Interviewer: The site on the target, long chain fatty acid-CoA synthetase Faa4p from Mycobacterium, mixes greasy strand residues and exposed backbone with a few charges. How does a minibinder cover the grease while satisfying the polar groups?

The target sequence is: MPIQQPTLRRPQSFGSTRTRRVAPRVTGPTVGQCFDIEVIRDTDGWMVRIPEIGASARASRRAAIELVARECIAEQTGIPIGYVVVFVAREIV

The starting binder is: LSLLERIVRDIRRIWKGKDIEILAEENKRGIVIINVLYKDLDKKILERLKKRYGVIAEYSDEFKGAIFKSKNFAIFVLPKPQ

Predicted starting complex, target first:
Amino acid sequence: MPIQQPTLRRPQSFGSTRTRRVAPRVTGPTVGQCFDIEVIRDTDGWMVRIPEIGASARASRRAAIELVARECIAEQTGIPIGYVVVFVAREIV
Amino acid sequence: LSLLERIVRDIRRIWKGKDIEILAEENKRGIVIINVLYKDLDKKILERLKKRYGVIAEYSDEFKGAIFKSKNFAIFVLPKPQ
């Protein structure tokens, strides 16, 4: 009874793993960039922490948290804001 | 079907016959991240996505891309790299 070696692993993502070698210029990402954020309610509104880049920002309303975080990330990293999304990983009220 | 599989199938249906590349993954927290890389973008397709996925964080659709997001997923619609 032949046991085939499992080559049916899930395909890995392709296309986006290639690095530019000839002229390594910082052109930004080719795919969307996702960041986990933490949000903490305090007396002045919301503290927004972005651990992956060591940054933080403040939002006056909960509805503004995601935009504020994306703006902060874009400013700190140079990534165009249209390539940035955030997910609230932790909320402390 | 998993959330990832369901979204990918919706995208295939919506973009049927179009030249796109789909990159899909799920992180440890169960958040599904999908990139749809298009060659030629039809604004009618964007409107179908807005209607299909409801809650959207996005920027101008006339320029280069869009984001469709909920608490459990994000779909980036972006141009293919040259």
């Amino acid at each position: 009874m032949p046991i085939q070696q499992p080559t049916l692993r899930r395909p890995q993502s392709f296309g986006s793993t290639r690095t530019r070698r000839v002229a390594p210029r910082v052109t930004g990402p080719t795919v969307g960039q996702c960041f986990d954020i933490e949000v903490i309610r305090d007396t002045d509104g919301w503290m927004v922490r972005i651990p992956e880049i060591g940054a933080s920002a403040r939002a006056s309303r909960r509805a503004a948290i995601e935009l504020v975080a994306r703006e902060c990330i874009a400013e700190q990293t140079g990534i165009p804001i249209g390539y940035v999304v955030v997910f609230v990983a932790r909320e402390i009220v | 079907l998993s959330l990832l599989e369901r979204i990918v199938r919706d995208i295939r249906r919506i973009w049927k016959g179009k030249d796109i590349e789909i990159l899909a993954e799920e992180n440890k927290r169960g958040i599904v991240i999908i990139n749809v890389l298009y060659k030629d973008l039809d604004k009618k397709i964007l409107e179908r996505l807005k209607k299909r996925y409801g809650v959207i964080a996005e920027y101008s659709d006339e320029f280069k891309g869009a984001i469709f997001k909920s608490k459990n997923f994000a779909i980036f619609v972006l141009p293919k790299p040259q």

Designer: It offers its own strands and loops to that surface. All structures and binding outcomes here are computed, not measured.

Interviewer: Take the binder's leucine 23 to phenylalanine, tyrosine 59 to phenylalanine, serine 70 to asparagine and leucine 78 to arginine. How does that mutant stack up?

Designer: Far behind the start in predicted binding. Strand residue Leu78 packs against target Val31 and Tyr83. Arginine hydrogen-bonds to Tyr83 and the Thr30 backbone but leaves Val31, perhaps a poor trade. Binder positions 23 and 59 also lose their contacts, so blame is shared.

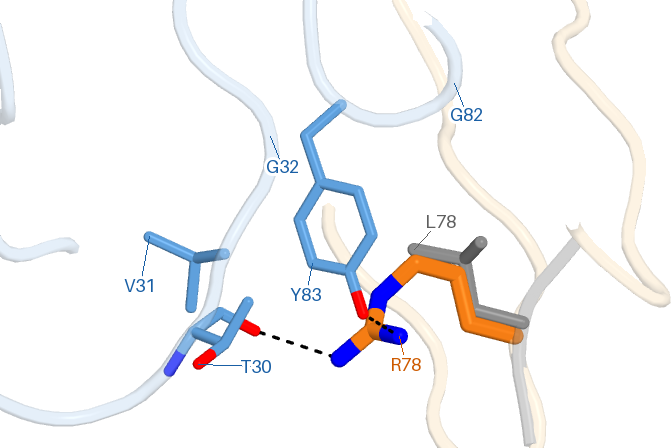
Leucine 78 to arginine near target Thr30, Val31 and Tyr83, with the old side chain gray, the new one orange and target residues blue. The close-ups each come from a single predicted structure, whose polar contacts are dashed; a bond that most other predictions lack is treated as absent in the text.

Interviewer: What happens with glutamate 5 to glutamine, tyrosine 59 to tryptophan, phenylalanine 73 to isoleucine and phenylalanine 76 to glutamate?

Designer: Predicted binding deteriorates sharply, and no reliable pose emerges. The binder's Phe76, on a strand, normally lies against target Gly32, Cys34, Tyr83, Val84 and Val85. Burying a charge there is the likeliest problem.

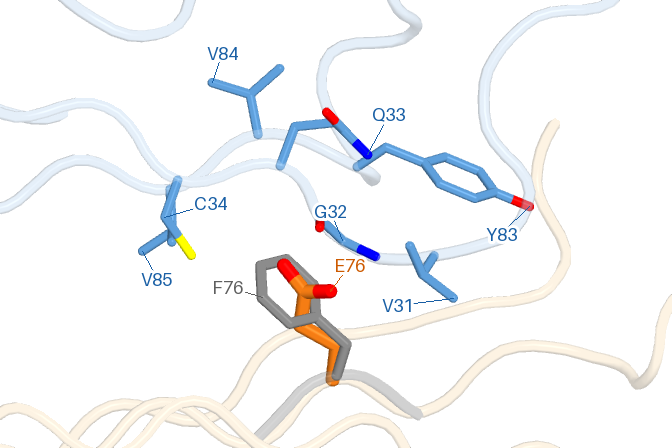
Phenylalanine 76 to glutamate, overlaid on the earlier pose, near target Gly32, Cys34, Tyr83 and Val85.

Interviewer: Would it bind better or worse after isoleucine 67 to glutamate and phenylalanine 73 to tyrosine?

Designer: Much worse, the model says, with no dependable placement. Binder Ile67 rests on target Gly82, whereas Phe73 only grazes target Phe87. A carboxylate probably makes a poor cover for that glycine.

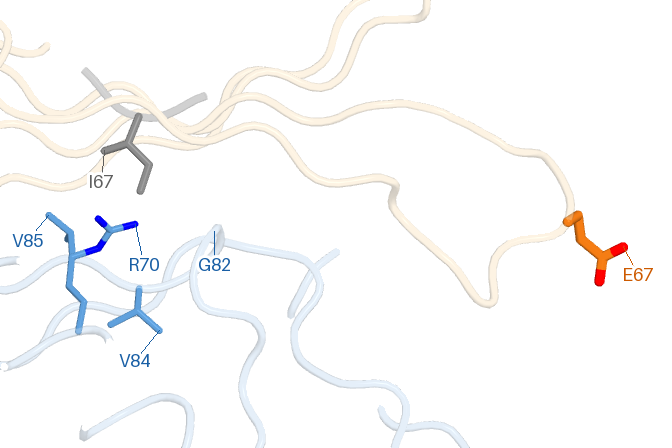
Isoleucine 67 to glutamate, overlaid on the earlier pose, near target Arg70, Gly82 and Val85.

Interviewer: Assume phenylalanine 76 to histidine and leucine 78 to phenylalanine. Is binding predicted to drop?

Designer: Yes, steeply, and the pose becomes uncertain. Both binder positions originally touch target Tyr83. Histidine is more polar and phenylalanine bulkier than what each replaces, so either could spoil the fit.

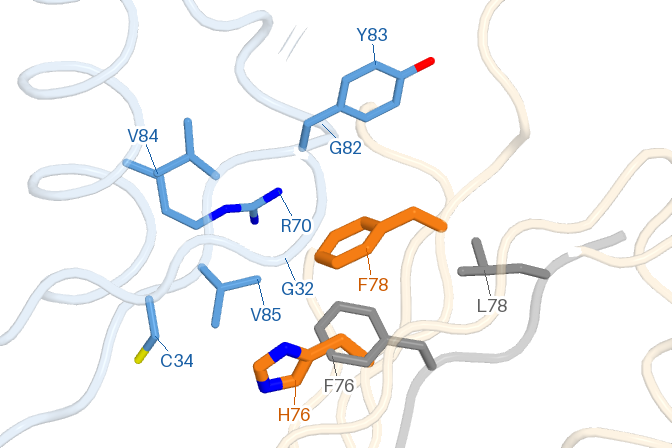
Phenylalanine 76 to histidine and leucine 78 to phenylalanine near target Gly32, Cys34 and Tyr83.

Interviewer: Do isoleucine 31 to phenylalanine, tyrosine 59 to asparagine, phenylalanine 73 to tyrosine and leucine 78 to methionine keep, gain or lose binding?

Designer: They are expected to lose a great deal. Binder Phe31 reaches target Cys34 as well as Phe87, and Met78 keeps leucine's partners. But the pose shifts: binder Ile33 and Lys69 leave Phe87, and Phe76 leaves Cys34. The new ring may displace its neighbours.

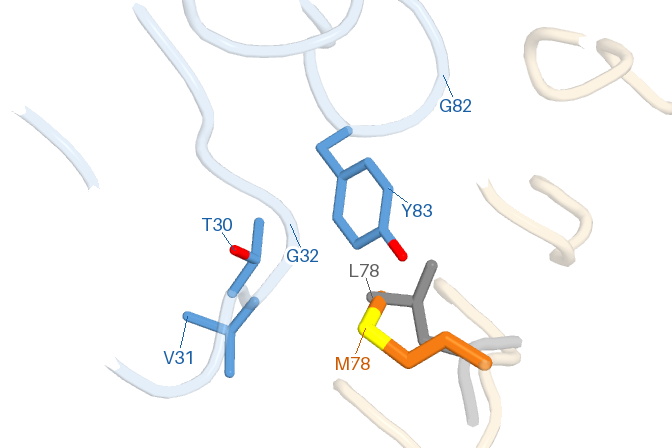
Leucine 78 to methionine near target Thr30, Val31 and Tyr83.

Interviewer: How does isoleucine 31 to leucine with phenylalanine 76 to histidine compare in affinity?

Designer: It falls far short in the prediction, without a trustworthy pose. Binder Ile31 sits against target Phe87, and leucine is chemically similar. I suspect the histidine, again a polar ring on a greasy patch.

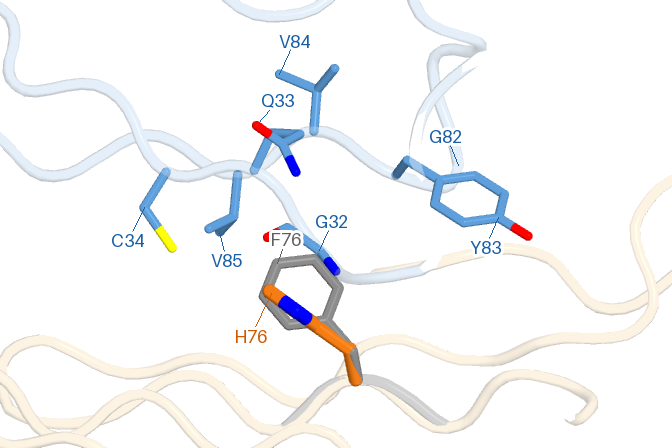
Phenylalanine 76 to histidine, overlaid on the earlier pose, near target Cys34, Tyr83 and Val85.

Interviewer: Where do arginine 29 to glutamate and leucine 78 to tyrosine leave it?

Designer: Far behind, as modelled. The binder's loop residue Arg29 forms a salt bridge with target Asp36, which glutamate would tend to repel. Binder Tyr78 keeps target Tyr83 but loses Val31, and the pose moves.

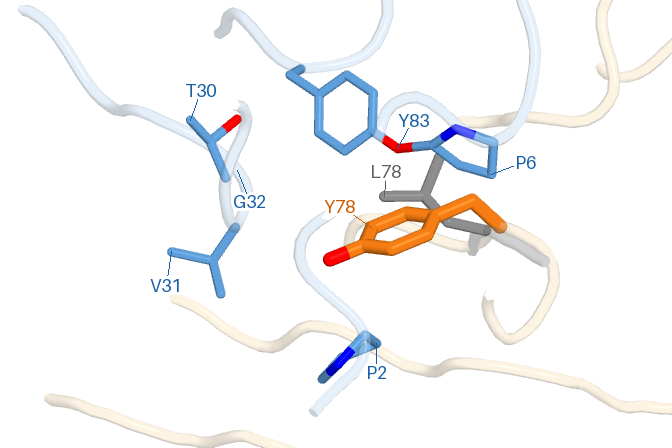
Leucine 78 to tyrosine, with the old binder laid onto the new pose, near target Thr30, Val31 and Tyr83.

Interviewer: What happens with just phenylalanine 73 to tyrosine and leucine 78 to methionine?

Designer: Binding probably deteriorates. Binder Tyr73 still only brushes target Phe87, while Met78 adds target Thr30 to leucine's contacts. The pose shifts and binder Pro81 loses Thr30, so the longer side chain may simply take its place.

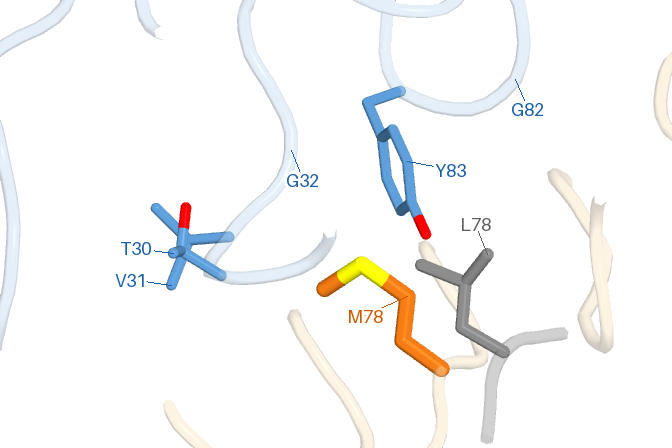
Leucine 78 to methionine beside target Thr30, Val31 and Tyr83.

Interviewer: Better or worse after alanine 74 to tryptophan and phenylalanine 76 to leucine?

Designer: Far worse by prediction, with no credible pose. Binder Ala74, on the same strand as Phe76, fits against target Val85 and Phe87. Tryptophan may not fit there, and leucine may underfill the space the ring leaves.

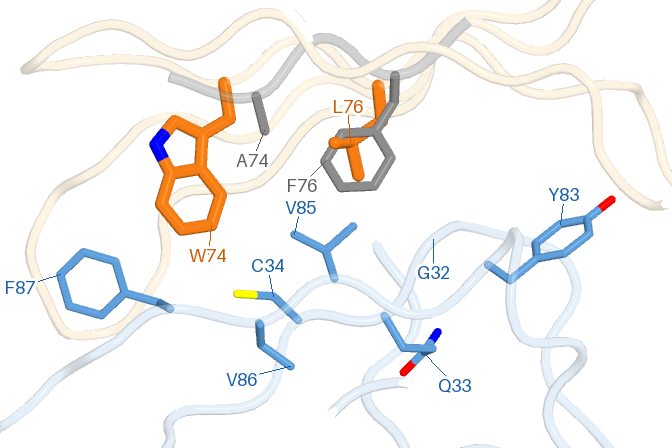
Alanine 74 to tryptophan and phenylalanine 76 to leucine near target Cys34, Val85 and Phe87.

Interviewer: Assume asparagine 35 to serine and leucine 37 to methionine. Is a drop predicted?

Designer: No, binding is predicted to stay about level, so neither edit is kept. Like asparagine, binder Ser35 touches target Val31 and hydrogen-bonds to the Gly32 backbone, suggesting either polar side chain serves. Binder position 37 remains peripheral.

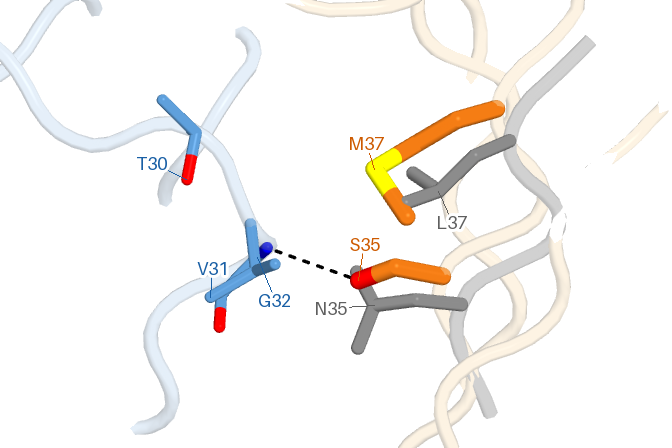
Asparagine 35 to serine and leucine 37 to methionine near target Thr30, Val31 and Gly32.

Interviewer: What is expected of asparagine 27 to arginine with serine 70 to glycine?

Designer: A likely gain in binding, making this the best design so far, with both edits carried forward. Binder Arg27 newly skims target Cys34, Gly70 skims target Phe87 as serine does, and the binder's Phe63 picks up target Tyr83. These modest changes don't clearly explain the gain.

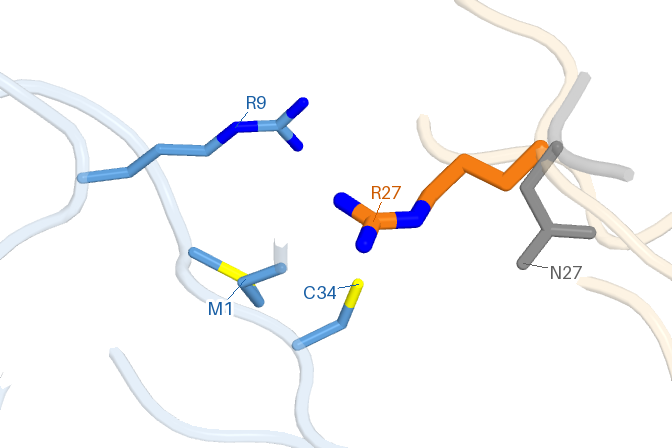
Asparagine 27 to arginine near target Met1, Arg9 and Cys34.

Interviewer: How do arginine 27 to isoleucine, phenylalanine 63 to histidine, lysine 69 to arginine and alanine 74 to serine compare with that?

Designer: Predicted affinity falls far short, and the pose is unresolved. Binder Lys69, on a strand, pairs with target Glu66, hydrogen-bonds to the Val86 backbone and lies along Val85 and Phe87. Arginine keeps the charge but changes the shape, while serine puts a hydroxyl against greasy residues. No single edit can be blamed.

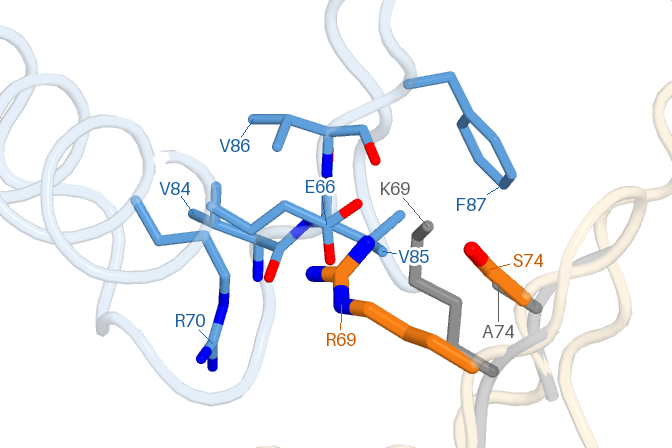
Lysine 69 to arginine and alanine 74 to serine, overlaid on the earlier pose, near target Glu66, Val85 and Phe87.

Interviewer: How do glutamate 58 to aspartate, serine 60 to asparagine, phenylalanine 63 to aspartate and glycine 65 to alanine stack up?

Designer: Ahead in predicted binding, so all four join the best design so far. These are binder loop positions, and 58 and 60 make no lasting target contact. Asp63 gives up phenylalanine's contact with target Tyr83 but hydrogen-bonds to the Gly82 backbone. Ala65 adds a methyl against both. That division of polar and nonpolar work plausibly helps, though neither edit is isolated.

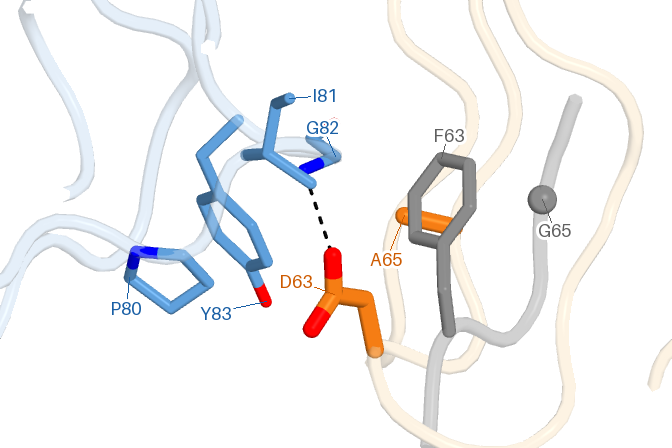
Phenylalanine 63 to aspartate and glycine 65 to alanine near target Gly82 and Tyr83.

Interviewer: What happens with arginine 29 to glycine and phenylalanine 76 to threonine?

Designer: Modelled binding deteriorates badly. Binder Thr76 touches only target Gly32, abandoning Cys34, Tyr83 and Val85, and the pose shifts. Gly29 loses the salt bridge to target Asp36. Binder Arg27 takes it over, apparently without making up for the lost packing.

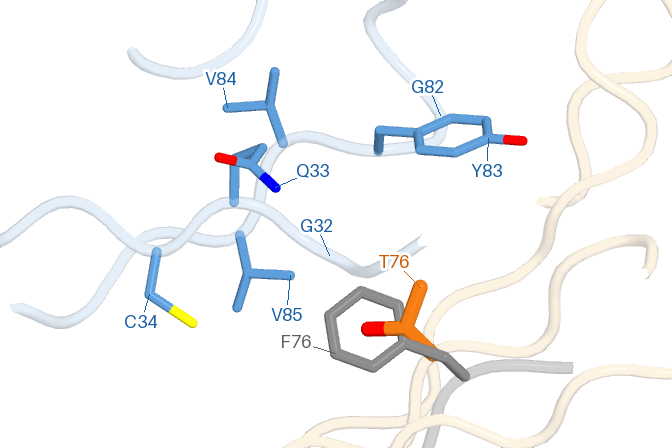
Phenylalanine 76 to threonine near target Gly32, Cys34, Tyr83 and Val85.

Interviewer: Better or worse after glutamate 21 to phenylalanine, leucine 23 to isoleucine, arginine 27 to glutamate and phenylalanine 73 to tyrosine?

Designer: Neither: predicted binding is similar, and the edits are dropped. These binder strand positions have faint target contacts at most, before or after. The result suggests Arg27 is dispensable here, and that Tyr73 may not drive the earlier losses.

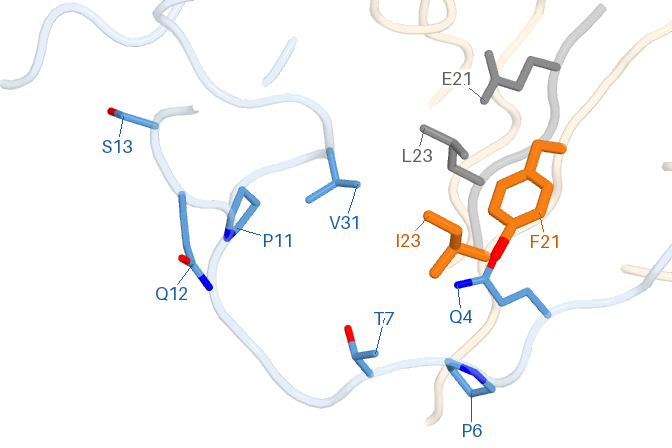
Glutamate 21 to phenylalanine and leucine 23 to isoleucine near target Ser13 and Val31.

Interviewer: Assume leucine 4 to lysine and arginine 12 to lysine. Is binding predicted to drop?

Designer: No, it is predicted to hold roughly steady, and these aren't kept either. Both lie on a binder helix and make no stable target contact with either side chain.

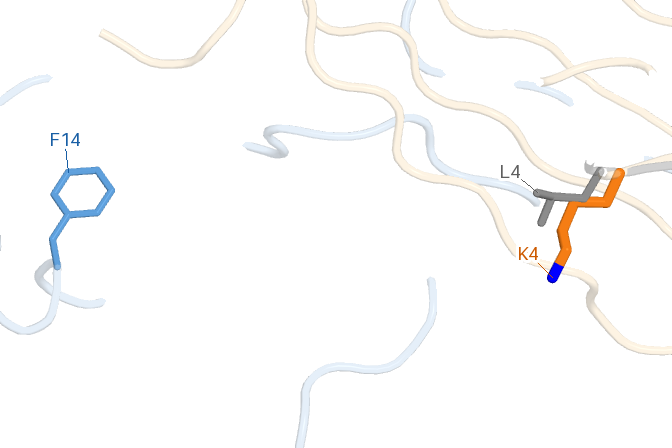
Leucine 4 to lysine, with target Phe14.

Interviewer: Which design comes out best overall?

Designer: The one carrying Arg27, Asp58, Asn60, Asp63, Ala65 and Gly70. It is predicted to bind far better than the start, with a confidently modelled interface.

Its sequence is: LSLLERIVRDIRRIWKGKDIEILAEERKRGIVIINVLYKDLDKKILERLKKRYGVIADYNDEDKAAIFKGKNFAIFVLPKPQ

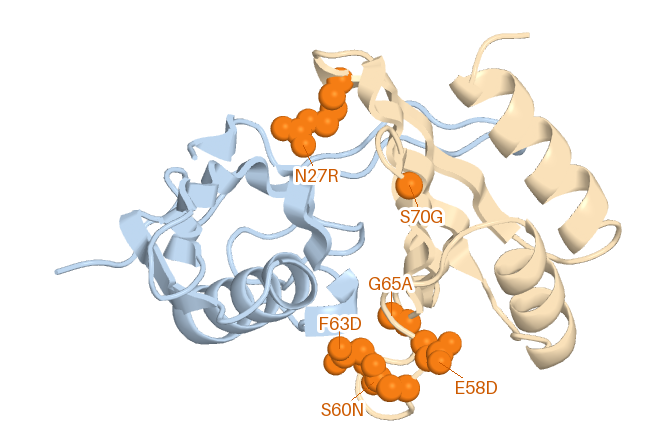
The final complex, with the target pale blue, the binder pale orange and side chains that differ from the start as orange spheres.

Interviewer: So what does this target want from a binder?

Designer: The predictions favor a close-fitting hydrophobic face: binder Phe76 over target Gly32, Cys34, Tyr83 and Val85, Leu78 against Val31 and Tyr83, and Ile67 on Gly82. Binder Ile31, Ile33 and a small Ala74 surround target Phe87.

Around that face, they favor binder Arg29 and Lys69 opposite target Asp36 and Glu66, and asparagine or serine at binder position 35 for the target's Gly32 backbone. Binder Asp63 with Ala65 suits target Gly82 and Tyr83.

They argue against polar or smaller residues at binder position 76, longer or bulkier ones at 78, bulk at 74 and acids at 29 or 67. Since every mutant combines edits, these preferences are inferred from patterns across them.